The binder covers a groove-like stretch of its target, an ATP-grasp domain-containing protein from Exiguobacterium. At its center is a strand rich in greasy side chains. A helix bearing an acidic loop lies on one side, and a loop with two phenylalanines near the chain's end lies on the other. Every structure and outcome here is a computer model's estimate of binding; nothing was tested in the lab.

Target sequence: MSRENVLIMGVEENWKVMENIKQLKPVSIDIHISSKEGWVRKLFPDFKYFDSFSKKESEEGYISNLIEYCTSQEIGWIIPLSEQEASTLSKHKLKMRKNNVAFITSFDWDKTVLHDSFSVQGNTFTYSFDQIKNAPEGVKVGKIDAYVDYRSSEVICCFMREEYERYQDTVLSYEVFANSILEECVAIIAQRLNIKGSFSFDYQRDSEGMYTITKIECFMTHSTREAIFSDYDFANYLWSNIQGIVLLKESNDKSSFVYRLNEEYFLF

Starting binder sequence: SGMEVKKLEIDATDKQLKEAEPELQRIAELLEELRKVPANDRARNHSYIKQISGVIHYAYEKFGVKIDLEIMIKL

Co-folded model of the target and the binder:
């Protein structure tokens, strides 16, 4: 009997992304949910819940309870939607695998492998995990969402954009582009963290071609929804991989401008 | 010509939507005009986007309707 069901964890952090995942769910698969917030049940009453959140449990006890739940409910896949859940699962990857539970995105938790810089086509990439709230003038700020096929470990797509206009903390518009330097950067990060599934990172680029990678998230977030709305079918990639389908690399030659409009500001 | 609406989310009650119907219709009309603009005509694209932004803000100020709209112009 195959374990086809799925547990989505950390839903309170990215509940809108869970809606995108649910929309493409195969008919035969049951989705279970875990959340630290009680309001999640009100928004998603039709799911079964994993509720083992005793504050008295050690992390090891929590993982054991999670494995027991997955076994009893025929859950073979976990999709973390928060940093805390993604990191916890990654720390226990070997134990989870031995008990027939996989998670996506899978990655190595130990970020100490990310301290060495690297070069791509004459451009230097460094890492900074300090919060950078304001980019210096002349520095470009961008974001990349990528999907790595779970079985081949190939990067199949990259959604790249750089901010064009900003007002305070709000990005008003951005340019979508393709760039071979950044594609190779994505592949190097994915290899260093052994990433399988969806991930994203922020970068800054100065006028001299120096890149700083400032934030890496190995789970689906609000930025994944941006990719989905831009014709990168990350929810379908996720379900295809869960169902054992190997994805093929997609050509990315799109160029566009995207404008965000809401009630909080005017474009001048 | 390469314009697409990539996200449209509206946060409003049924009463607010009825009160702001002229504004919602105006946004739809402006989007249709924007769809006719060549992608590389930045001045005209920006002009329609500014008008749409103004209507979104007015709908919020007058009726409390919150509209979150993403427009993509393919080059």
């Amino acid at each position: 009997m195959s374990r086809e069901n799925v547990l989505i964890m950390g839903v309170e952090e990215n509940w809108k992304v869970m809606e995108n995942i649910k929309q493409l769910k195969p008919v035969s698969i049951d989705i279970h949910i875990s959340s630290k917030e009680g309001w999640v049940r009100k928004l998603f009453p039709d799911f079964k819940y994993f509720d083992s959140f005793s504050k008295k449990e050690s992390e090891e006890g929590y993982i054991s309870n999670l494995i027991e739940y997955c076994t009893s409910q025929e859950i073979g896949w976990i999709i973390p939607l928060s940093e805390q859940e993604a990191s916890t699962l990654s720390k226990h990857k070997l134990k989870m695998r031995k008990n027939n539970v996989a998670f996506i995105t899978s990655f190595d938790w130990d970020k100490t492998v990310l301290h060495d810089s690297f070069s791509v086509q004459g451009n230097t990439f460094t890492y900074s995990f300090d919060q950078i709230k304001n980019a210096p003038e002349g520095v470009k700020v961008g974001k990349i969402d990528a999907y790595v096929d779970y079985r081949s470990s190939e990067v199949i797509c990259c959604f790249m954009r750089e901010e064009y206009e900003r007002y305070q903390d709000t990005v008003l518009s951005y340019e979508v582009f393709a760039n071979s330097i950044l594609e190779e950067c994505v592949a190097i990060i994915a290899q260093r963290l052994n990433i399988k599934g969806s991930f994203s990172f922020d970068y800054q680029r100065d006028s001299e071609g120096m890149y700083t990678i400032t934030k890496i998230e190995c789970f689906m977030t609000h930025s994944t929804r941006e990719a989905i709305f831009s014709d990168y079918d990350f929810a379908n990639y996720l379900w295809s991989n869960i169902q054992g389908i190997v994805l093929l690399k997609e050509s990315n030659d799109k160029s566009s401008f995207v404008y965000r409009l809401n009630e909080e500001y005017f474009l001048f | 010509s390469g314009m697409e609406v990539k996200k449209l989310e509206i946060d409003a009650t049924d009463k607010q939507l009825k009160e702001a119907e002229p504004e919602l219709q105006r946004i739809a009309e402006l989007l249709e005009e924007l769809r006719k603009v060549p992608a590389n005509d930045r001045a005209r694209n920006h002009s329609y986007i500014k008008q749409i932004s103004g209507v979104i803000h007015y709908a919020y100020e007058k009726f409390g309707v919150k509209i979150d709209l993403e427009i993509m112009i393919k080059l």

The binder's second strand, residues 66 to 74, runs along target residues Phe257 to Glu263, and the two backbones bond to each other. Its second helix lies over target Tyr259, Leu261 and the loop from Glu263 to Phe268. Its first strand reaches target Phe229 and Asp231. This starting design is the first template. Each candidate changes the current template, and only a candidate predicted to bind better replaces it.

**Candidate 1: I52L and L69H**

Binder Ile52, on the second helix, rests against target Leu261. Binder Leu69, on the second strand, touches Leu261 too and shares backbone hydrogen bonds with it. What do I52L and L69H do to the interaction with the target?

Result: They are predicted to loosen it, and the template stays. The modelled pose shifts: His69 now bonds through its backbone to target Glu263, and Lys6 loses its salt bridge with Asp231. A likely factor is that histidine is more polar than leucine and suits greasy Leu261 less well.

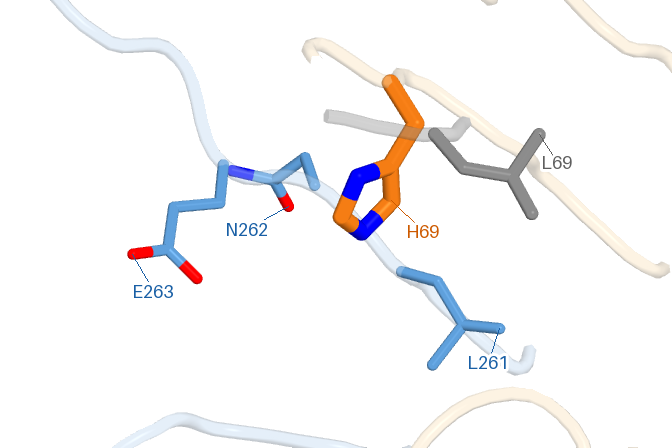
Binder change L69H beside target Leu261, Asn262 and Glu263, with the old side chain gray, the new one orange and the target blue. These views use one predicted model apiece and draw its polar contacts as dashes; the discussion ignores those that don't recur across predictions.

**Candidate 2: K7F, I67F and I71T**

Binder Lys7, on the first strand, lies against target Phe229. Ile67 makes only light contact around Glu263, while Ile71 bonds through its backbone to Tyr259. Give a verdict on K7F, I67F and I71T together: tighter, looser or same binding?

Result: Much looser, by prediction, so the template stays. The model finds no reliable placement for this binder, so there are no new contacts to read, and nothing shows which change does the harm.

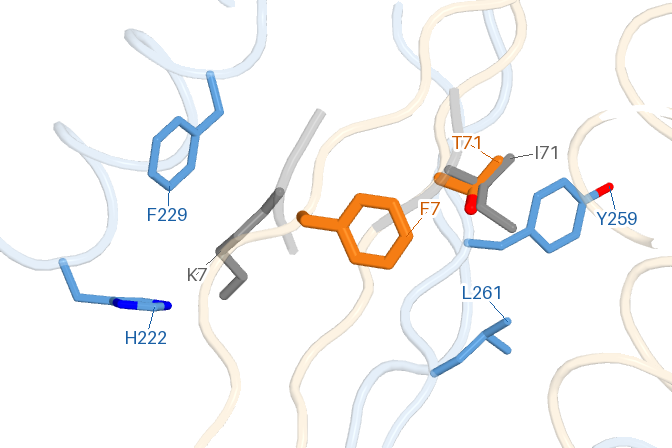
Binder changes K7F and I71T, laid onto the earlier design's pose, near target His222, Phe229, Tyr259 and Leu261.

**Candidate 3: H46R and L69I**

Binder His46, on the second helix, only grazes target Glu165 and Phe268. Leu69 holds its place beside Leu261. If you can, please tell me: with H46R and L69I, does the binder become less sticky toward the target?

Result: No, it is predicted to become stickier, and this is the new template. Arg46 forms a salt bridge with Glu165 and a hydrogen bond to the backbone of Phe268. Ile69 keeps the contacts Leu69 had. The opposite charges at Arg46 and Glu165 probably help, though the two changes are not tested apart.

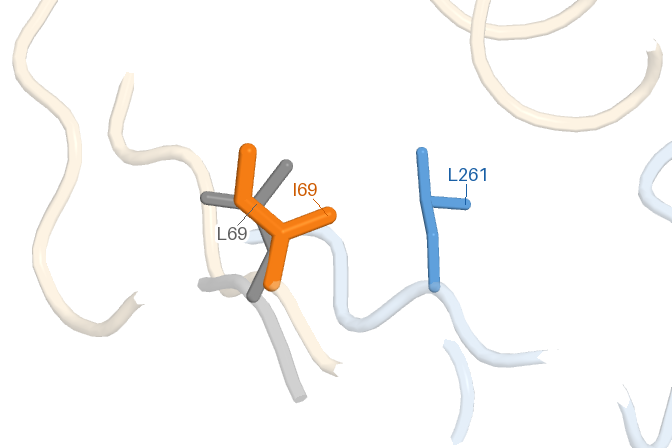
Binder change L69I beside target Leu261.

**Candidate 4: K6P, K7R and M72K**

Binder Lys6 lies against target Phe229 and Ser230, Lys7 sits near like-charged Arg260, and Met72 rests on Ser256 and Val258. True or false: K6P, K7R and M72K make the binder a weaker binder of the target?

Result: False; its predicted binding hardly moves, and the template stays. Pro6 loses steady contact, but Arg7 now lies against Phe229 and Lys72 adds a hydrogen bond to Ser230. These gains may offset the losses, which include Ile69's contact with Leu261.

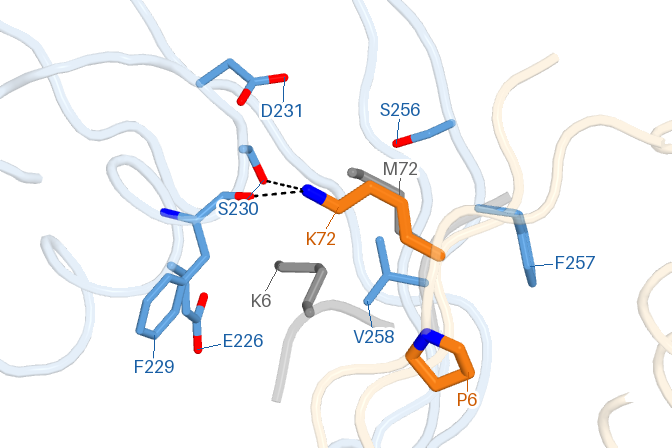
Binder changes K6P and M72K near target Glu226, Phe229, Ser230, Asp231, Ser256, Phe257 and Val258.

**Candidate 5: K6R, H57E and L75Y**

Lys6 is again the residue beside Phe229 and Ser230. Binder His57, on the second helix, hydrogen-bonds to the backbone of target Glu263 and Tyr265 and touches Phe266. Leu75, at the binder's end, rests on Ser255 and Phe257. What do K6R, H57E and L75Y do to the interaction?

Result: Nothing notable; the interaction is expected to hold, and the template stays. Arg6 gains hydrogen bonds to Tyr174 and Ser230, and Tyr75 gains one to Glu175. Glu57 loses its hydrogen bonds and its contact with Glu263, perhaps because both are negatively charged.

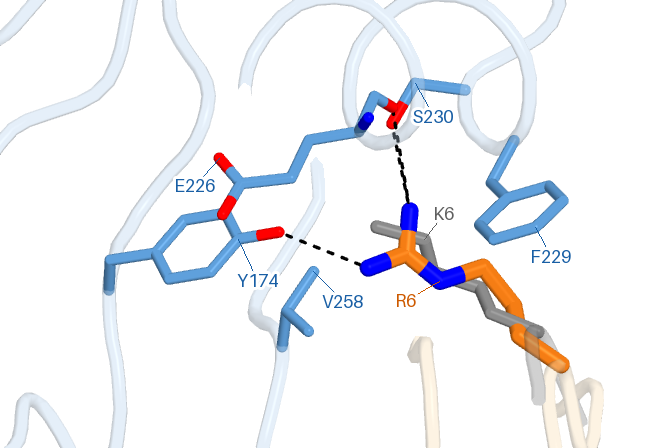
Binder change K6R near target Tyr174, Glu226, Phe229, Ser230 and Val258.

**Candidate 6: K6R, N40K and N45Q**

K6R returns with new partners. Binder Asn40, in a loop, and Asn45, on the second helix, have no steady contact with the target. Give a verdict on K6R, N40K and N45Q: tighter, looser or same binding?

Result: Tighter, by prediction, and this becomes the template. Arg6 hydrogen-bonds to Tyr174, Ser230 and the backbone of Phe229, and Gln45 to Tyr259. Lys40 still touches nothing. The added polar contacts may contribute, but K6R also appeared in candidate 5 without a gain, so it cannot take the credit alone.

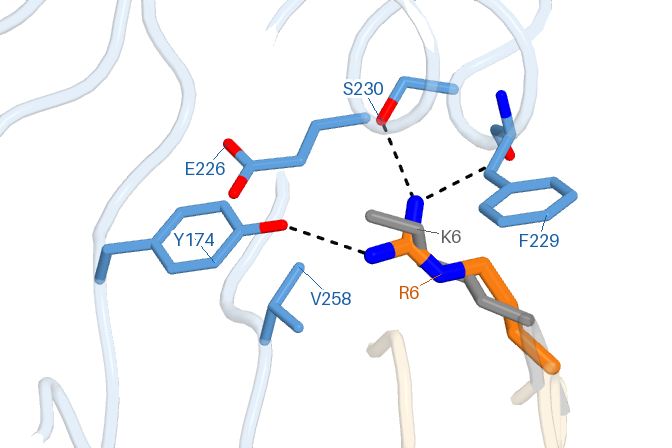
Binder change K6R, here alongside N40K and N45Q, near target Tyr174, Glu226, Phe229, Ser230 and Val258.

**Candidate 7: I49V, H57Q and I67N**

Binder Ile49, on the second helix, nestles against target Tyr259 and Leu261. His57 holds the backbone of Glu263 and touches Phe266, and Ile67 has only light contact. With I49V, H57Q and I67N, does the binder become less sticky toward the target?

Result: Yes, far less sticky, according to the prediction. The template stays. The model cannot place the binder with confidence, so the contacts cannot say which change is to blame.

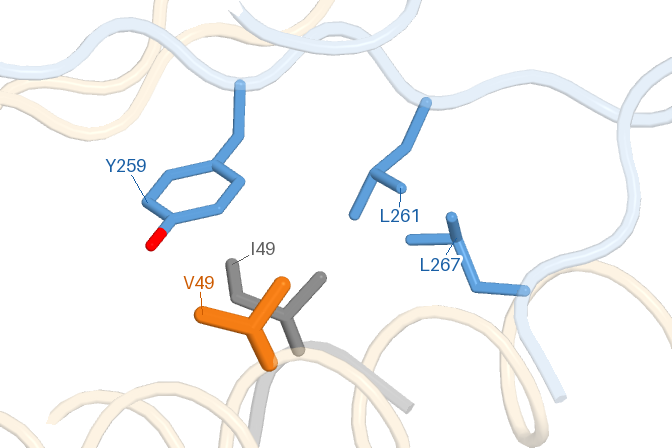
Binder change I49V, laid onto the earlier design's pose, near target Tyr259, Leu261 and Leu267.

**Candidate 8: E4K, I67T and L75V**

Binder Glu4, on the first strand, has no steady contact, and Ile67 has little. Leu75 bonds through its backbone to target Ser255 and rests on Ser255 and Ser256. True or false: E4K, I67T and L75V make the binder a weaker binder?

Result: True; it is predicted to become weaker, and the template stays. Lys4 does gain a salt bridge with Asp231, and Thr67 changes little. Val75 keeps its backbone bond but no longer rests on Ser255, possibly because valine is smaller. Gln45 also loses its hydrogen bond to Tyr259.

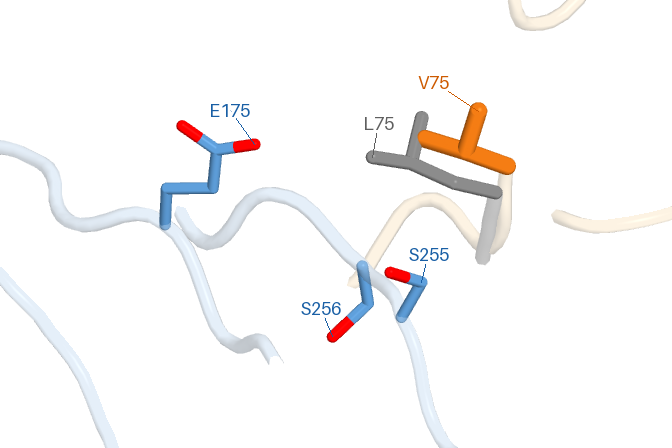
Binder change L75V near target Glu175, Ser255 and Ser256.

**Candidate 9: R46M, I69P and I71F**

Arg46 holds target Glu165 and the backbone of Phe268. Ile69 and Ile71 bond through their backbones to Leu261 and Tyr259. What do R46M, I69P and I71F do to the interaction?

Result: They are predicted to loosen it severely, and the template stays. No trustworthy pose emerges. Proline is a poor fit for paired strands and methionine lacks arginine's charge, so either could plausibly hurt, but the changes are not separated.

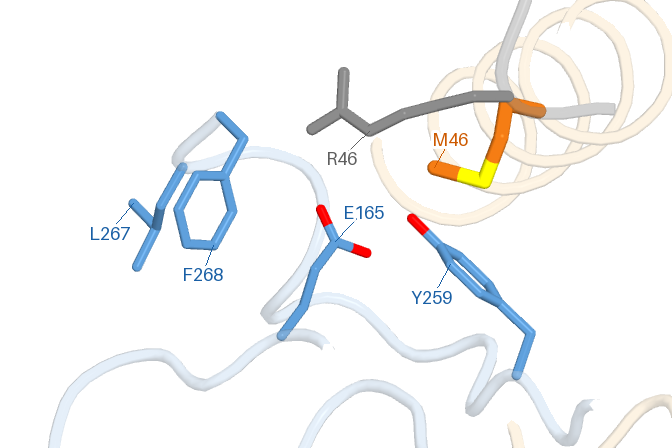
Binder change R46M near target Glu165, Tyr259, Leu267 and Phe268.

**Candidate 10: R6I, D68G and I69L**

Arg6 has its hydrogen bonds to Tyr174, Ser230 and the backbone of Phe229. Binder Asp68 touches Asn262, and Ile69 pairs with Leu261. Give a verdict on R6I, D68G and I69L: tighter, looser or same binding?

Result: About the same, by prediction, so the template stays. Ile6 and Gly68 keep only faint contact. Leu69 now rests against Leu261, and Lys7 against Phe229. Those greasy contacts may make up for the lost polar ones.

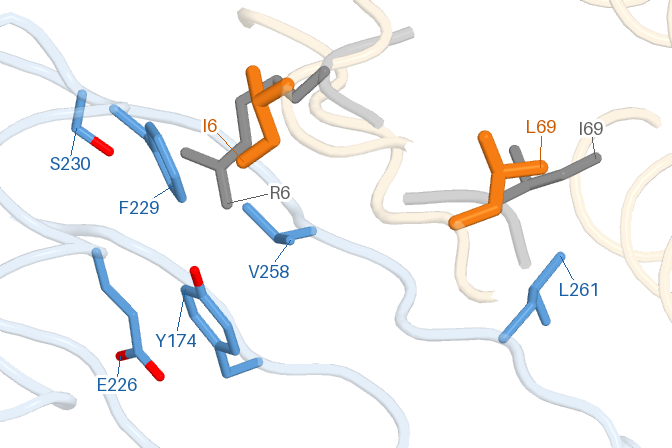
Binder changes R6I and I69L near target Tyr174, Glu226, Phe229, Ser230, Val258 and Leu261.

**Candidate 11: I49V, K74R and L75V**

Ile49 sits against Tyr259 and Leu261. Binder Lys74, at the end of the second strand, is only loosely near Asp231, and Leu75 rests on Ser255 and Ser256. With I49V, K74R and L75V, does the binder become less sticky?

Result: No, it is predicted to be equally sticky, and the template stays. Val49 keeps both contacts and adds Leu267, while Arg74 forms a salt bridge with Asp231. Val75 loses Ser256, and Gln45 loses Tyr259. Valine is still greasy, which probably explains why position 49 tolerates it here.

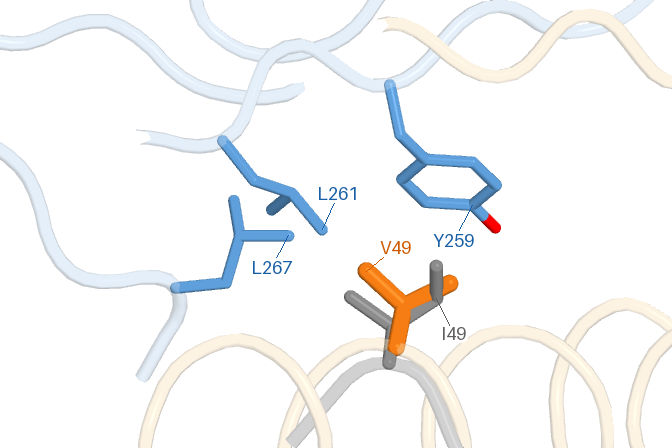
Binder change I49V, here alongside K74R and L75V, near target Tyr259, Leu261 and Leu267.

**Candidate 12: G2N, E4K and I67T**

Binder Gly2 and Glu4 have no steady contact, and Ile67 only brushes the target near Glu263. E4K and I67T are the pair from candidate 8, now with G2N in place of L75V. True or false: G2N, E4K and I67T make the binder a weaker binder?

Result: False; it is predicted to become a stronger binder, and it is the new template. Lys4 forms a salt bridge with Asp231 and also reaches Phe229. Thr67 bonds through its backbone to Glu263, and Asp68 gains a salt bridge with Arg260. Opposite charges at Lys4 and Asp231 likely help, but candidate 8 had that pair too, so it is not enough by itself.

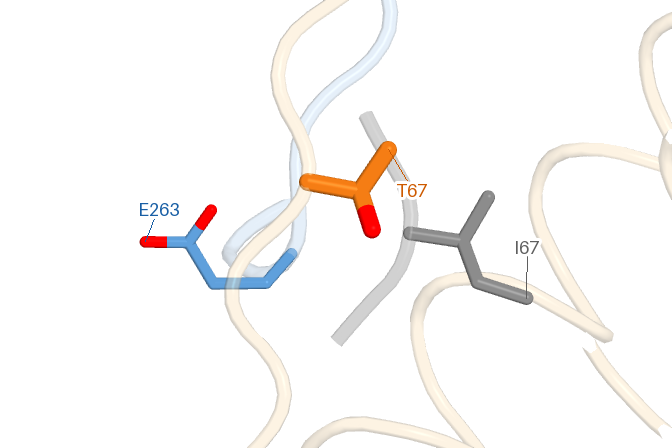
Binder change I67T beside target Glu263.

**Candidate 13: H57R, I69L and K74E**

His57 hydrogen-bonds to the backbone of Glu263 and touches Phe266. Ile69 pairs with and rests on Leu261, and Lys74 now has a salt bridge with Asp231. What do H57R, I69L and K74E do to the interaction?

Result: They are predicted to loosen it, and the template stays. Arg57 keeps Phe266 but loses the hydrogen bond, Leu69 keeps its contacts, and Glu74 loses the salt bridge. Lys4 also lets go of Phe229. Placing a negative charge near Asp231 is a probable cause, though not an isolated one.

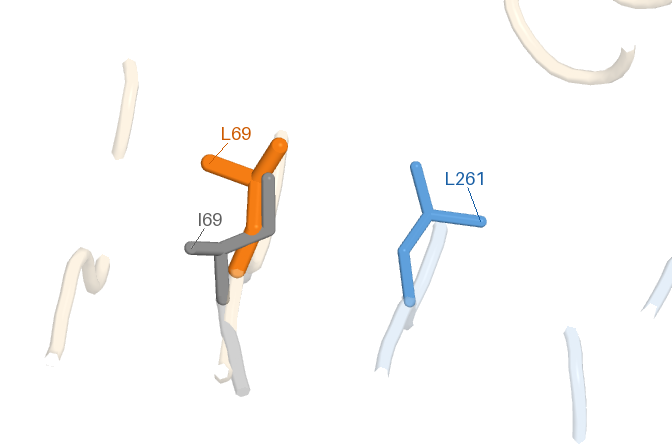
Binder change I69L beside target Leu261.

**Candidate 14: M72L and L75V**

Met72 touches target Phe229, Ser230, Ser256 and Val258, and Leu75 rests on Ser255 and Ser256. Give a verdict on M72L and L75V: tighter, looser or same binding?

Result: Looser, by prediction, so the template stays. Leu72 loses Ser230 and Val75 loses Ser256, which fits two shorter side chains covering less surface. Contacts made by Lys50 and Ser53 also disappear, and the changes themselves don't explain that.

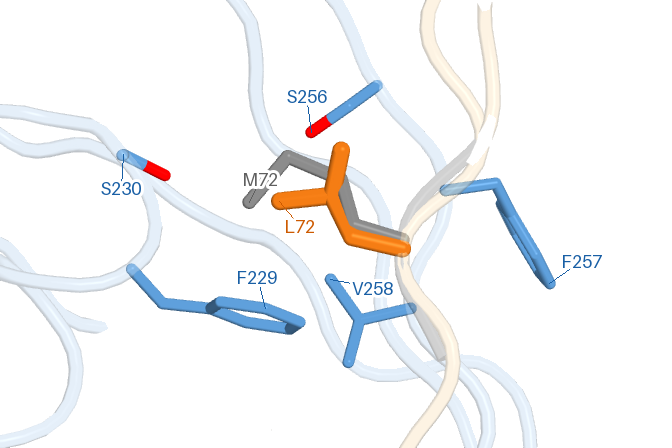
Binder change M72L near target Phe229, Ser230, Ser256, Phe257 and Val258.

**The best design and what the target wants**

The best design is the template from candidate 12, predicted to bind far better than the start. It carries G2N, E4K, K6R, N40K, N45Q, H46R, I67T and L69I.

Final binder sequence: SNMKVRKLEIDATDKQLKEAEPELQRIAELLEELRKVPAKDRARQRSYIKQISGVIHYAYEKFGVKTDIEIMIKL

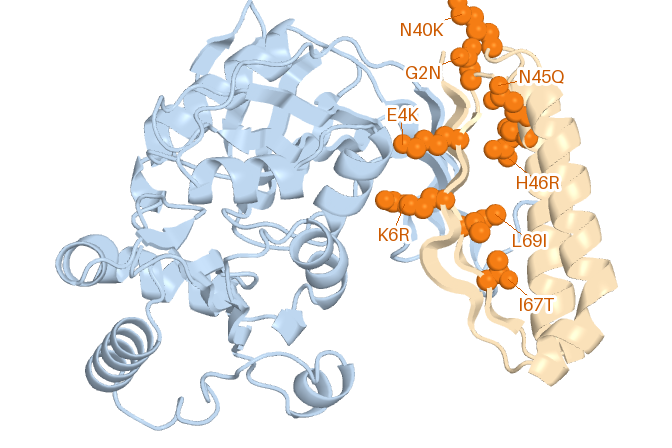
The whole final complex, with the target pale blue, the binder pale orange and the side chains that differ from the start shown as orange spheres.

The predictions favor a binder whose second strand pairs cleanly with the target's strand from Phe257 to Glu263. Position 69 wants a greasy side chain facing Leu261: isoleucine and leucine both keep that pairing, while histidine and proline appear only in losing candidates. Isoleucine is the safe choice at 71, since threonine and phenylalanine both came with collapsed predictions, though never alone.

Charge matters at the edges. Asp231 favors positive side chains at 4 and 74, where arginine serves as well as lysine at 74 but glutamate came with a loss. Glu165 favors arginine at 46.

On the helix, position 49 wants a greasy side chain, and valine can stand in for isoleucine. Histidine at 57 is worth keeping: glutamate came through level, but glutamine and arginine came with losses. At the binder's end, leucine at 75 looks preferable to valine, which never came with a gain in three candidates. Methionine at 72 has not been bettered by lysine or leucine. Position 6 is forgiving, since even isoleucine and proline came in level.

Most changes were tested in groups, so these are leanings drawn from predictions, not proven rules.